The starting design is a 125-residue nanobody that lies across several strands and loops of its target, a PilZ domain-containing protein from Carnobacteriaceae. Nothing here is measured by experiment: structures and binding effects alike are computational predictions.

Target: MLNRRRLFRVRIKGFEQATMINYANKKSTYNIILINISGNGLSFMSRKKFPISKYNKYTFRFELEGEKFELEGYIVRNSFKEEDRYIKYGVKLITLSTKKESELIRRINKYQSRHYRNNILEDQKY

Starting design: EVQLLESGGGEVQPGGSLRLSCAASGFTFSDAILSWYRQAPGKQREWVSTILPSGRAAYAESVKGRFTISRDNAKNTLYLQMSSLRAEDTAVYYCAKFNLDPDPTTSPGSQNLYWGQGTLVTVKP

Numbering is sequential along each chain, with no antibody scheme. The binder's CDR2 covers target Phe15, Glu83 and Asp84, while Asp31 in CDR1 forms a salt bridge with target Arg85. CDR3 spreads over target Gln17, Asn31 and Ile33, and framework Trp47 rests against target Lys13 and Gly14. Each variant is built on the baseline, the best design so far, and compared with it.

## Variant 1: I33T/L113W

For I33T/L113W, the predicted result is a large loss of binding relative to the baseline. Originally, binder Ile33 packs against target Ile33, and binder Leu113 against target Gln17. The variant cannot be placed reliably on the target, so no new contacts show whether the smaller threonine or the bulkier tryptophan is responsible.

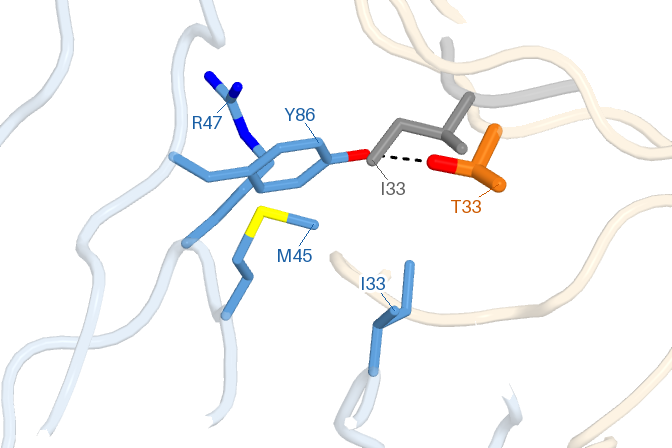
Binder I33T near target Ile33, Met45, Arg47 and Tyr86, with the old side chain gray, the new one orange and target residues blue. Each close-up shows one of several predicted models, with close polar atoms joined by dashes; the text goes by what most predictions agree on, which may be fewer bonds.

## Variant 2: T50A/F98N

The predicted affinity of T50A/F98N comes out about even with the baseline, which stays. Binder Phe98 lies against target Phe15, Gln17 and Ile33; Asn98 keeps the Gln17 contact and hydrogen-bonds to the Phe15 backbone. Binder Ala50 touches Phe15 as threonine does, and adds target Gly14. The pose shifts, and new polar contacts may offset the lost ring.

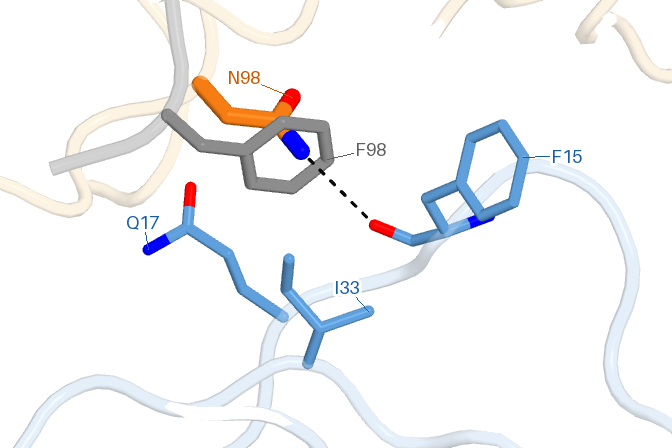
Binder F98N beside target Phe15, Gln17 and Ile33.

## Variant 3: I33Y

I33Y is predicted to be roughly binding-neutral. In a shifted pose, this CDR1 position leaves target Ile33 to pack against target Met45 and Tyr86 and hydrogen-bond to the Asp84 backbone. The tyrosine seems to trade one set of contacts for another of similar worth, and it is not kept.

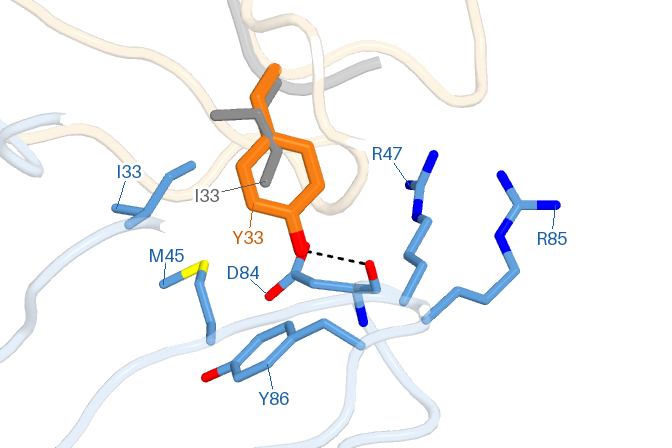
Binder I33Y among target Ile33, Met45, Asp84 and Tyr86.

## Variant 4: D101P/Q111R

With D101P/Q111R in place, the binder is predicted to hold the target more loosely. In the baseline, binder Asp101 hydrogen-bonds to the backbone of target Arg47 and touches Lys48, while the backbone of binder Gln111 bonds to target Asn31. Proline cannot make aspartate's hydrogen bond and may distort CDR3, but the variant's pose is too uncertain to confirm this.

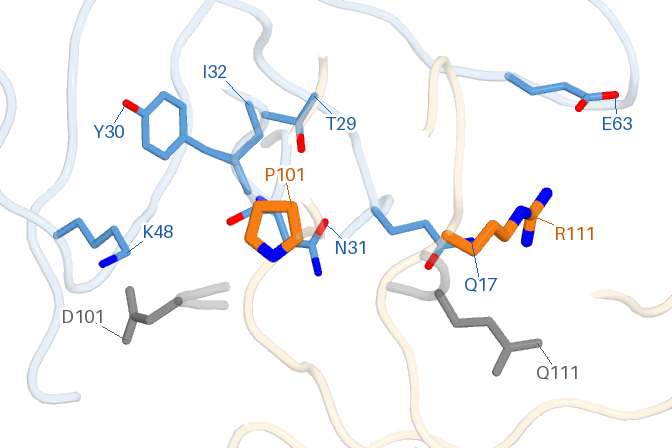
Binder D101P/Q111R laid onto the earlier design's pose, near target Gln17, Tyr30, Asn31 and Lys48.

## Variant 5: T105V/N112F

The call for T105V/N112F is that predicted binding is up. Binder Asn112 hydrogen-bonds to target Asn31 and the Ala18 backbone. Phe112 gives up those bonds, keeps the packing against target Gln17 and Asn31, and reaches target Ile33. Neither residue at binder position 105 makes a steady contact, so covering nonpolar surface with the ring is the likelier cause, though it is not isolated. Both mutations enter the baseline.

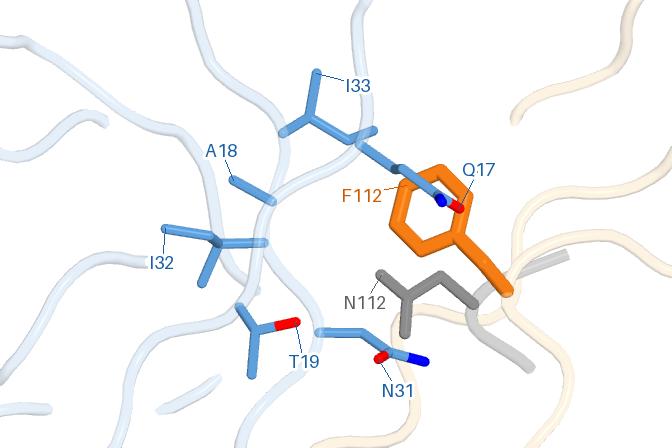
Binder N112F beside target Gln17, Ala18, Asn31 and Ile33.

## Variant 6: P102D/F112N

If P102D/F112N is applied, binding is expected to go down. Binder Pro102 rests on target Lys48, whereas Asp102 finds no lasting partner despite its complementary charge. The restored Asn112 holds target Gln17 but loses the ring's contacts with Asn31 and Ile33. This fits a useful role for Phe112, although losing the proline may matter too.

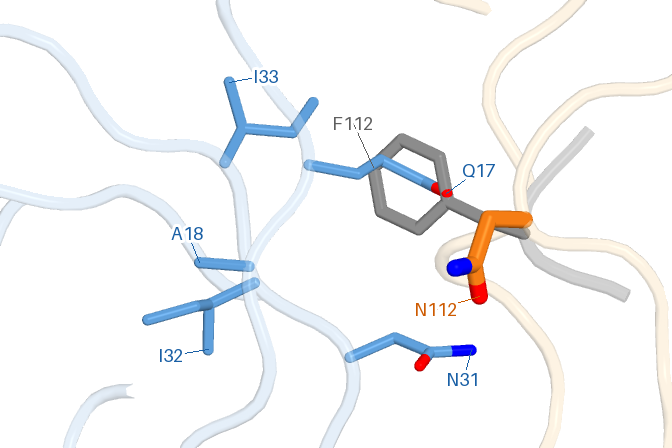
Binder F112N near target Gln17, Asn31 and Ile33.

## Variant 7: S54R/F112W

For S54R/F112W, the computed result is a large loss of binding. In the baseline, binder Ser54 fits against target Glu83 and hydrogen-bonds to Asp84 through both backbone and side chain. Arginine would seem to suit this acidic loop, but it may be too large, as may tryptophan in place of binder Phe112. No dependable pose emerges to test either idea.

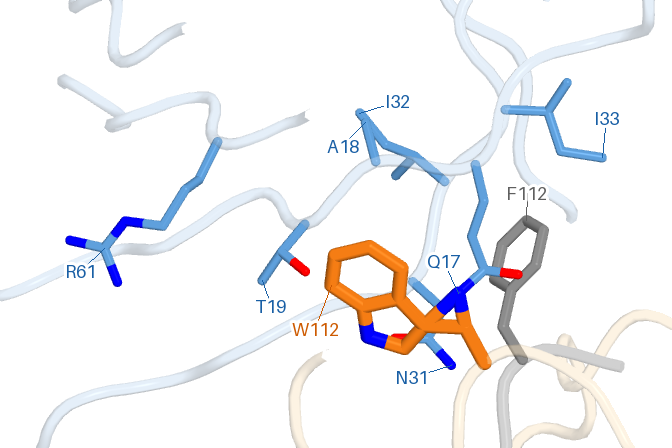
Binder F112W with target Gln17, Thr19, Asn31 and Ile33.

## Variant 8: T50I/F98L

Set against the baseline, the predicted affinity of T50I/F98L comes out behind. Binder position 50 touches target Phe15 with either side chain. Leu98, however, keeps only target Ile33, where Phe98 spans Ile33 and Phe15. Losing that contact between aromatic rings is a plausible cost, though a share for T50I cannot be excluded.

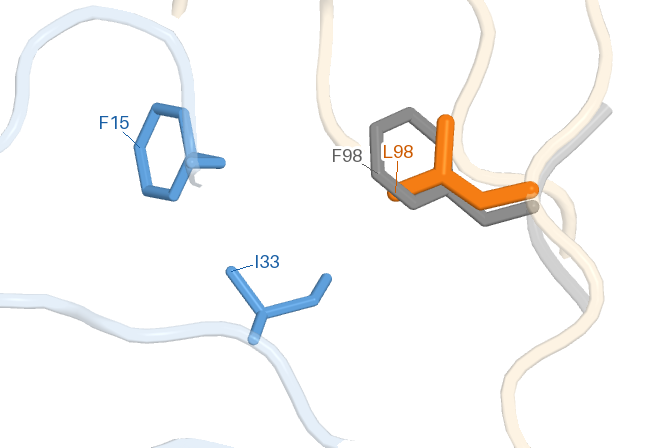
Binder F98L beside target Phe15 and Ile33.

## Variant 9: A58N/F98W

A58N/F98W is a predicted gain for binding. Binder Ala58 only grazes target Phe15, while Asn58 hydrogen-bonds to the backbone of target Lys13. Trp98 still spans target Phe15 and Ile33, now with a broader ring, and binder Ile33 and Leu100 both gain contact with target Met45. The new bond, the larger ring or both may help, and the pair is carried forward.

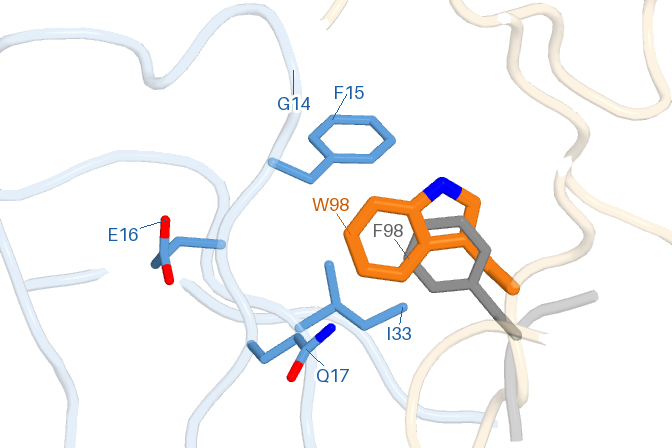
Binder F98W beside target Phe15, Gln17 and Ile33.

## Variant 10: D103G

Once D103G is made, the binder is predicted to bind more tightly. Position 103 is marginal either way: aspartate brushes target Asn31, and glycine brushes target Tyr30. Nearby, binder Val105 gains packing against target Thr29, while binder Asp101 loses its hydrogen bonds to target Ser46 and Arg47. Glycine's backbone freedom may let CDR3 settle more favorably, and this variant becomes the baseline.

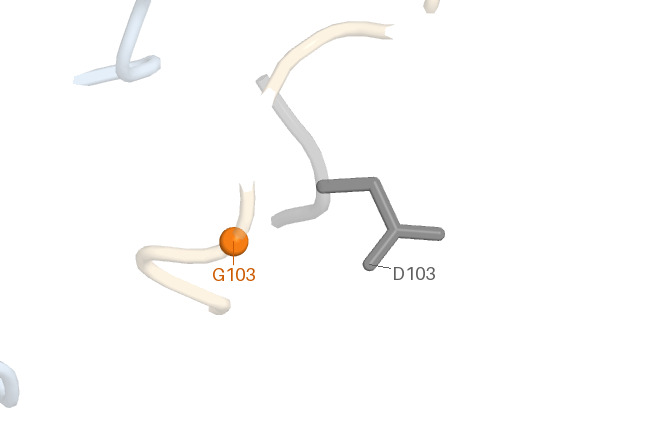
Binder D103G, with the old binder laid onto the new pose and no target residue close enough to draw.

## Variant 11: I33Y/N58L

For I33Y/N58L, predicted binding is sharply down. Binder Tyr33 keeps isoleucine's contact with target Met45 and adds a hydrogen bond to the Asp84 backbone, while binder Leu100 loses Met45. Leu58 touches target Phe15 but cannot make asparagine's bond to the Lys13 backbone. Because I33Y alone is about neutral in the starting design, suspicion falls on N58L, though the surroundings have since changed.

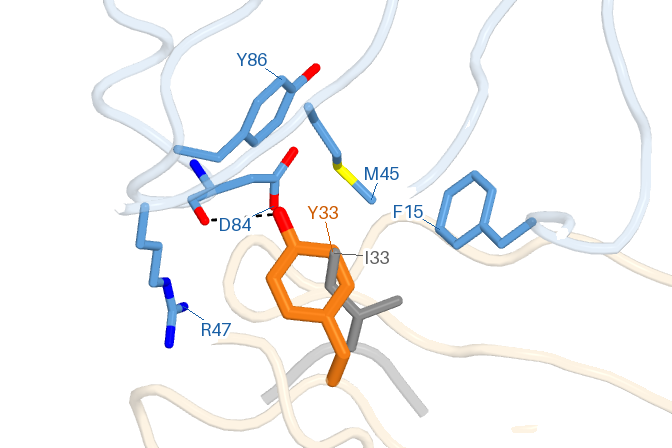
Binder I33Y among target Phe15, Met45, Asp84 and Tyr86.

## Variant 12: R56H/V105N

If R56H/V105N is applied, binding is expected to fall. In the baseline, binder Arg56 forms a salt bridge with target Asp84, and binder Val105 packs against target Thr29 and Tyr30, pairing backbone to backbone with Thr29. His56 and Asn105 make only glancing contacts, so either lost interaction could account for the decline.

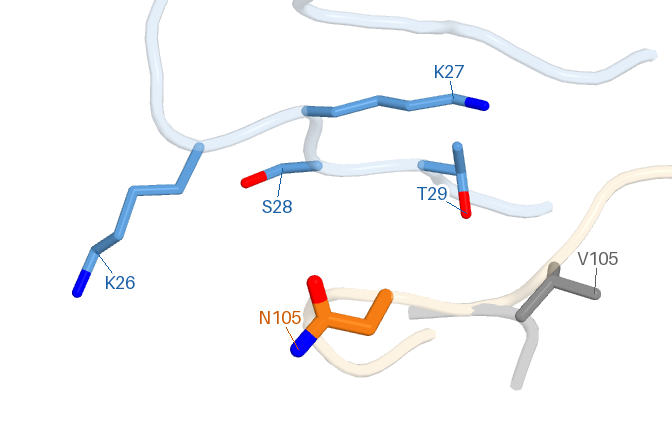
Binder V105N near target Lys27, Ser28 and Thr29, with the old binder laid onto the new pose.

## Variant 13: N58I/S110I

For N58I/S110I, the modelled result is a large loss of binding. Binder Ile58 exchanges the hydrogen bond to target Lys13 for contact with Phe15, and the salt bridge from binder Glu61 to Lys13 also disappears. Binder Ser110 has only a faint contact with target Asn31 to lose, and Ile110 makes no steady one. As with leucine, the likely trouble is a nonpolar residue at position 58.

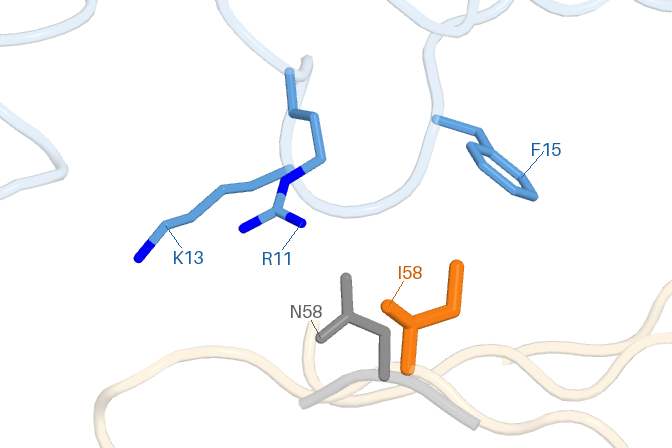
Binder N58I near target Arg11, Lys13 and Phe15.

## Variant 14: W98Q

The predicted affinity of W98Q comes out far behind the baseline. Binder Trp98 lies against target Phe15, Gln17 and Ile33. Gln98 still touches Ile33 and hydrogen-bonds to Gln17 and the Phe15 backbone, but these bonds apparently cannot replace the broad ring. This single mutation isolates the value of tryptophan here. The earlier tolerance of asparagine comes in a different setting, with T50A, a shifted pose and phenylalanine as the comparison.

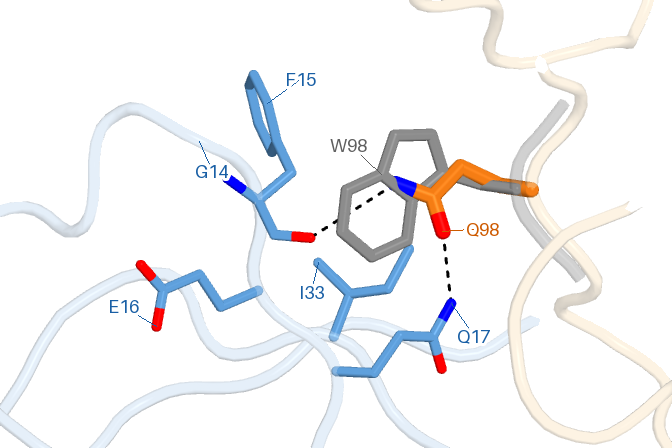
Binder W98Q beside target Phe15, Gln17 and Ile33.

## Variant 15: S54N/V105L

S54N/V105L is a large predicted loss for binding. Binder Asn54 keeps a side-chain hydrogen bond to target Asp84 but lacks serine's backbone bond. Leu105 still touches target Thr29, without valine's backbone pairing or its contact with Tyr30. Contacts also rearrange around CDR1 and CDR2. Both mutations look mild, yet their extra bulk may keep the binder's backbone from approaching closely.

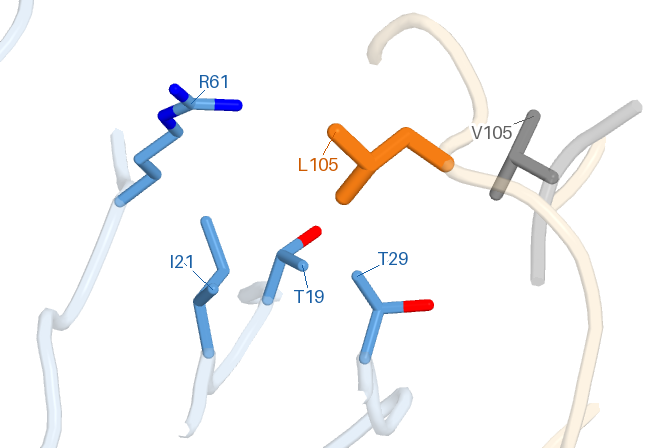
Binder V105L near target Thr19, Ile21 and Thr29, with the old binder laid onto the new pose.

## Variant 16: R56K/V105Y

With R56K/V105Y, the binder is predicted to bind more loosely. Binder Lys56 preserves the salt bridge to target Asp84 and adds one to Glu83. Tyr105 only skims target Ser28 and Thr29, giving up valine's packing and backbone bond, and binder Leu100 loses target Met45. Since the charge pairing survives, V105Y is the more likely cause.

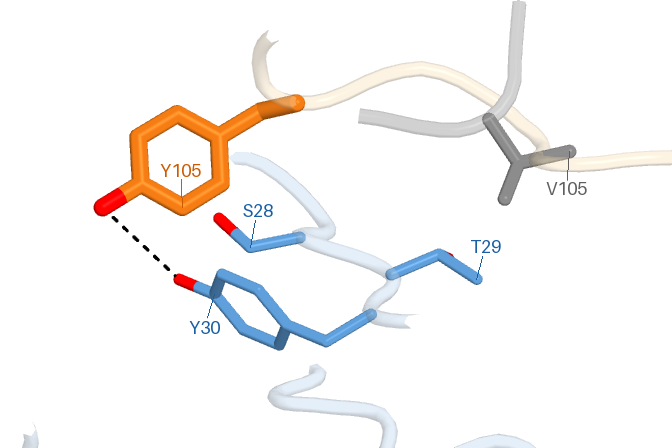
Binder V105Y near target Ser28, Thr29 and Tyr30, with the old binder laid onto the new pose.

## What the target wants

The best design is variant 10, which carries A58N/F98W/D103G/T105V/N112F. It is predicted to bind far better than the start, and its interface is modelled with confidence.

Final design: EVQLLESGGGEVQPGGSLRLSCAASGFTFSDAILSWYRQAPGKQREWVSTILPSGRANYAESVKGRFTISRDNAKNTLYLQMSSLRAEDTAVYYCAKWNLDPGPVTSPGSQFLYWGQGTLVTVKP

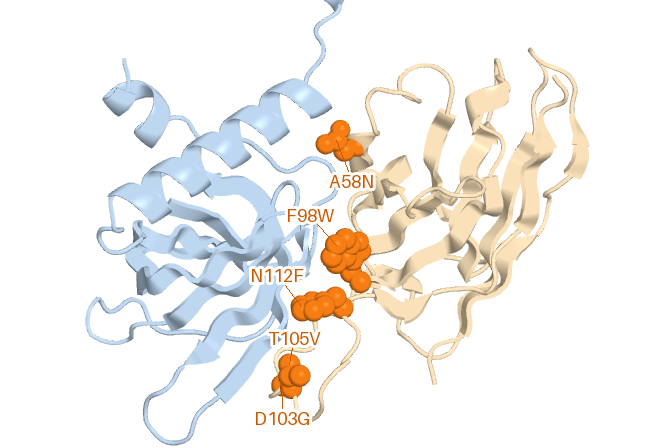
The whole final complex, with the target pale blue, the binder pale orange and side chains that differ from the start as orange spheres.

The predictions favor an aromatic center in CDR3, with binder Trp98 over target Phe15, Gln17 and Ile33, and binder Phe112 over target Gln17, Ala18 and Asn31. Binder Ile33 and Leu100 add nonpolar packing against target Met45. Elsewhere in CDR3, they favor flexible Gly103 and compact Val105, whose backbone pairs with target Thr29.

Around this center, the favored contacts are polar. Binder Asn58 and Glu61 hold target Lys13, small Ser54 and positive Arg56 engage target Asp84, and binder Asp31 pairs with target Arg85.

The predictions argue against replacing Trp98 with glutamine. They also disfavor designs with leucine or isoleucine at 58, larger residues at 54 or 105, and asparagine or tryptophan at 112. Only Trp98 and Gly103 show their benefit through single mutations, so the other preferences remain inferences from paired changes and modelled contacts.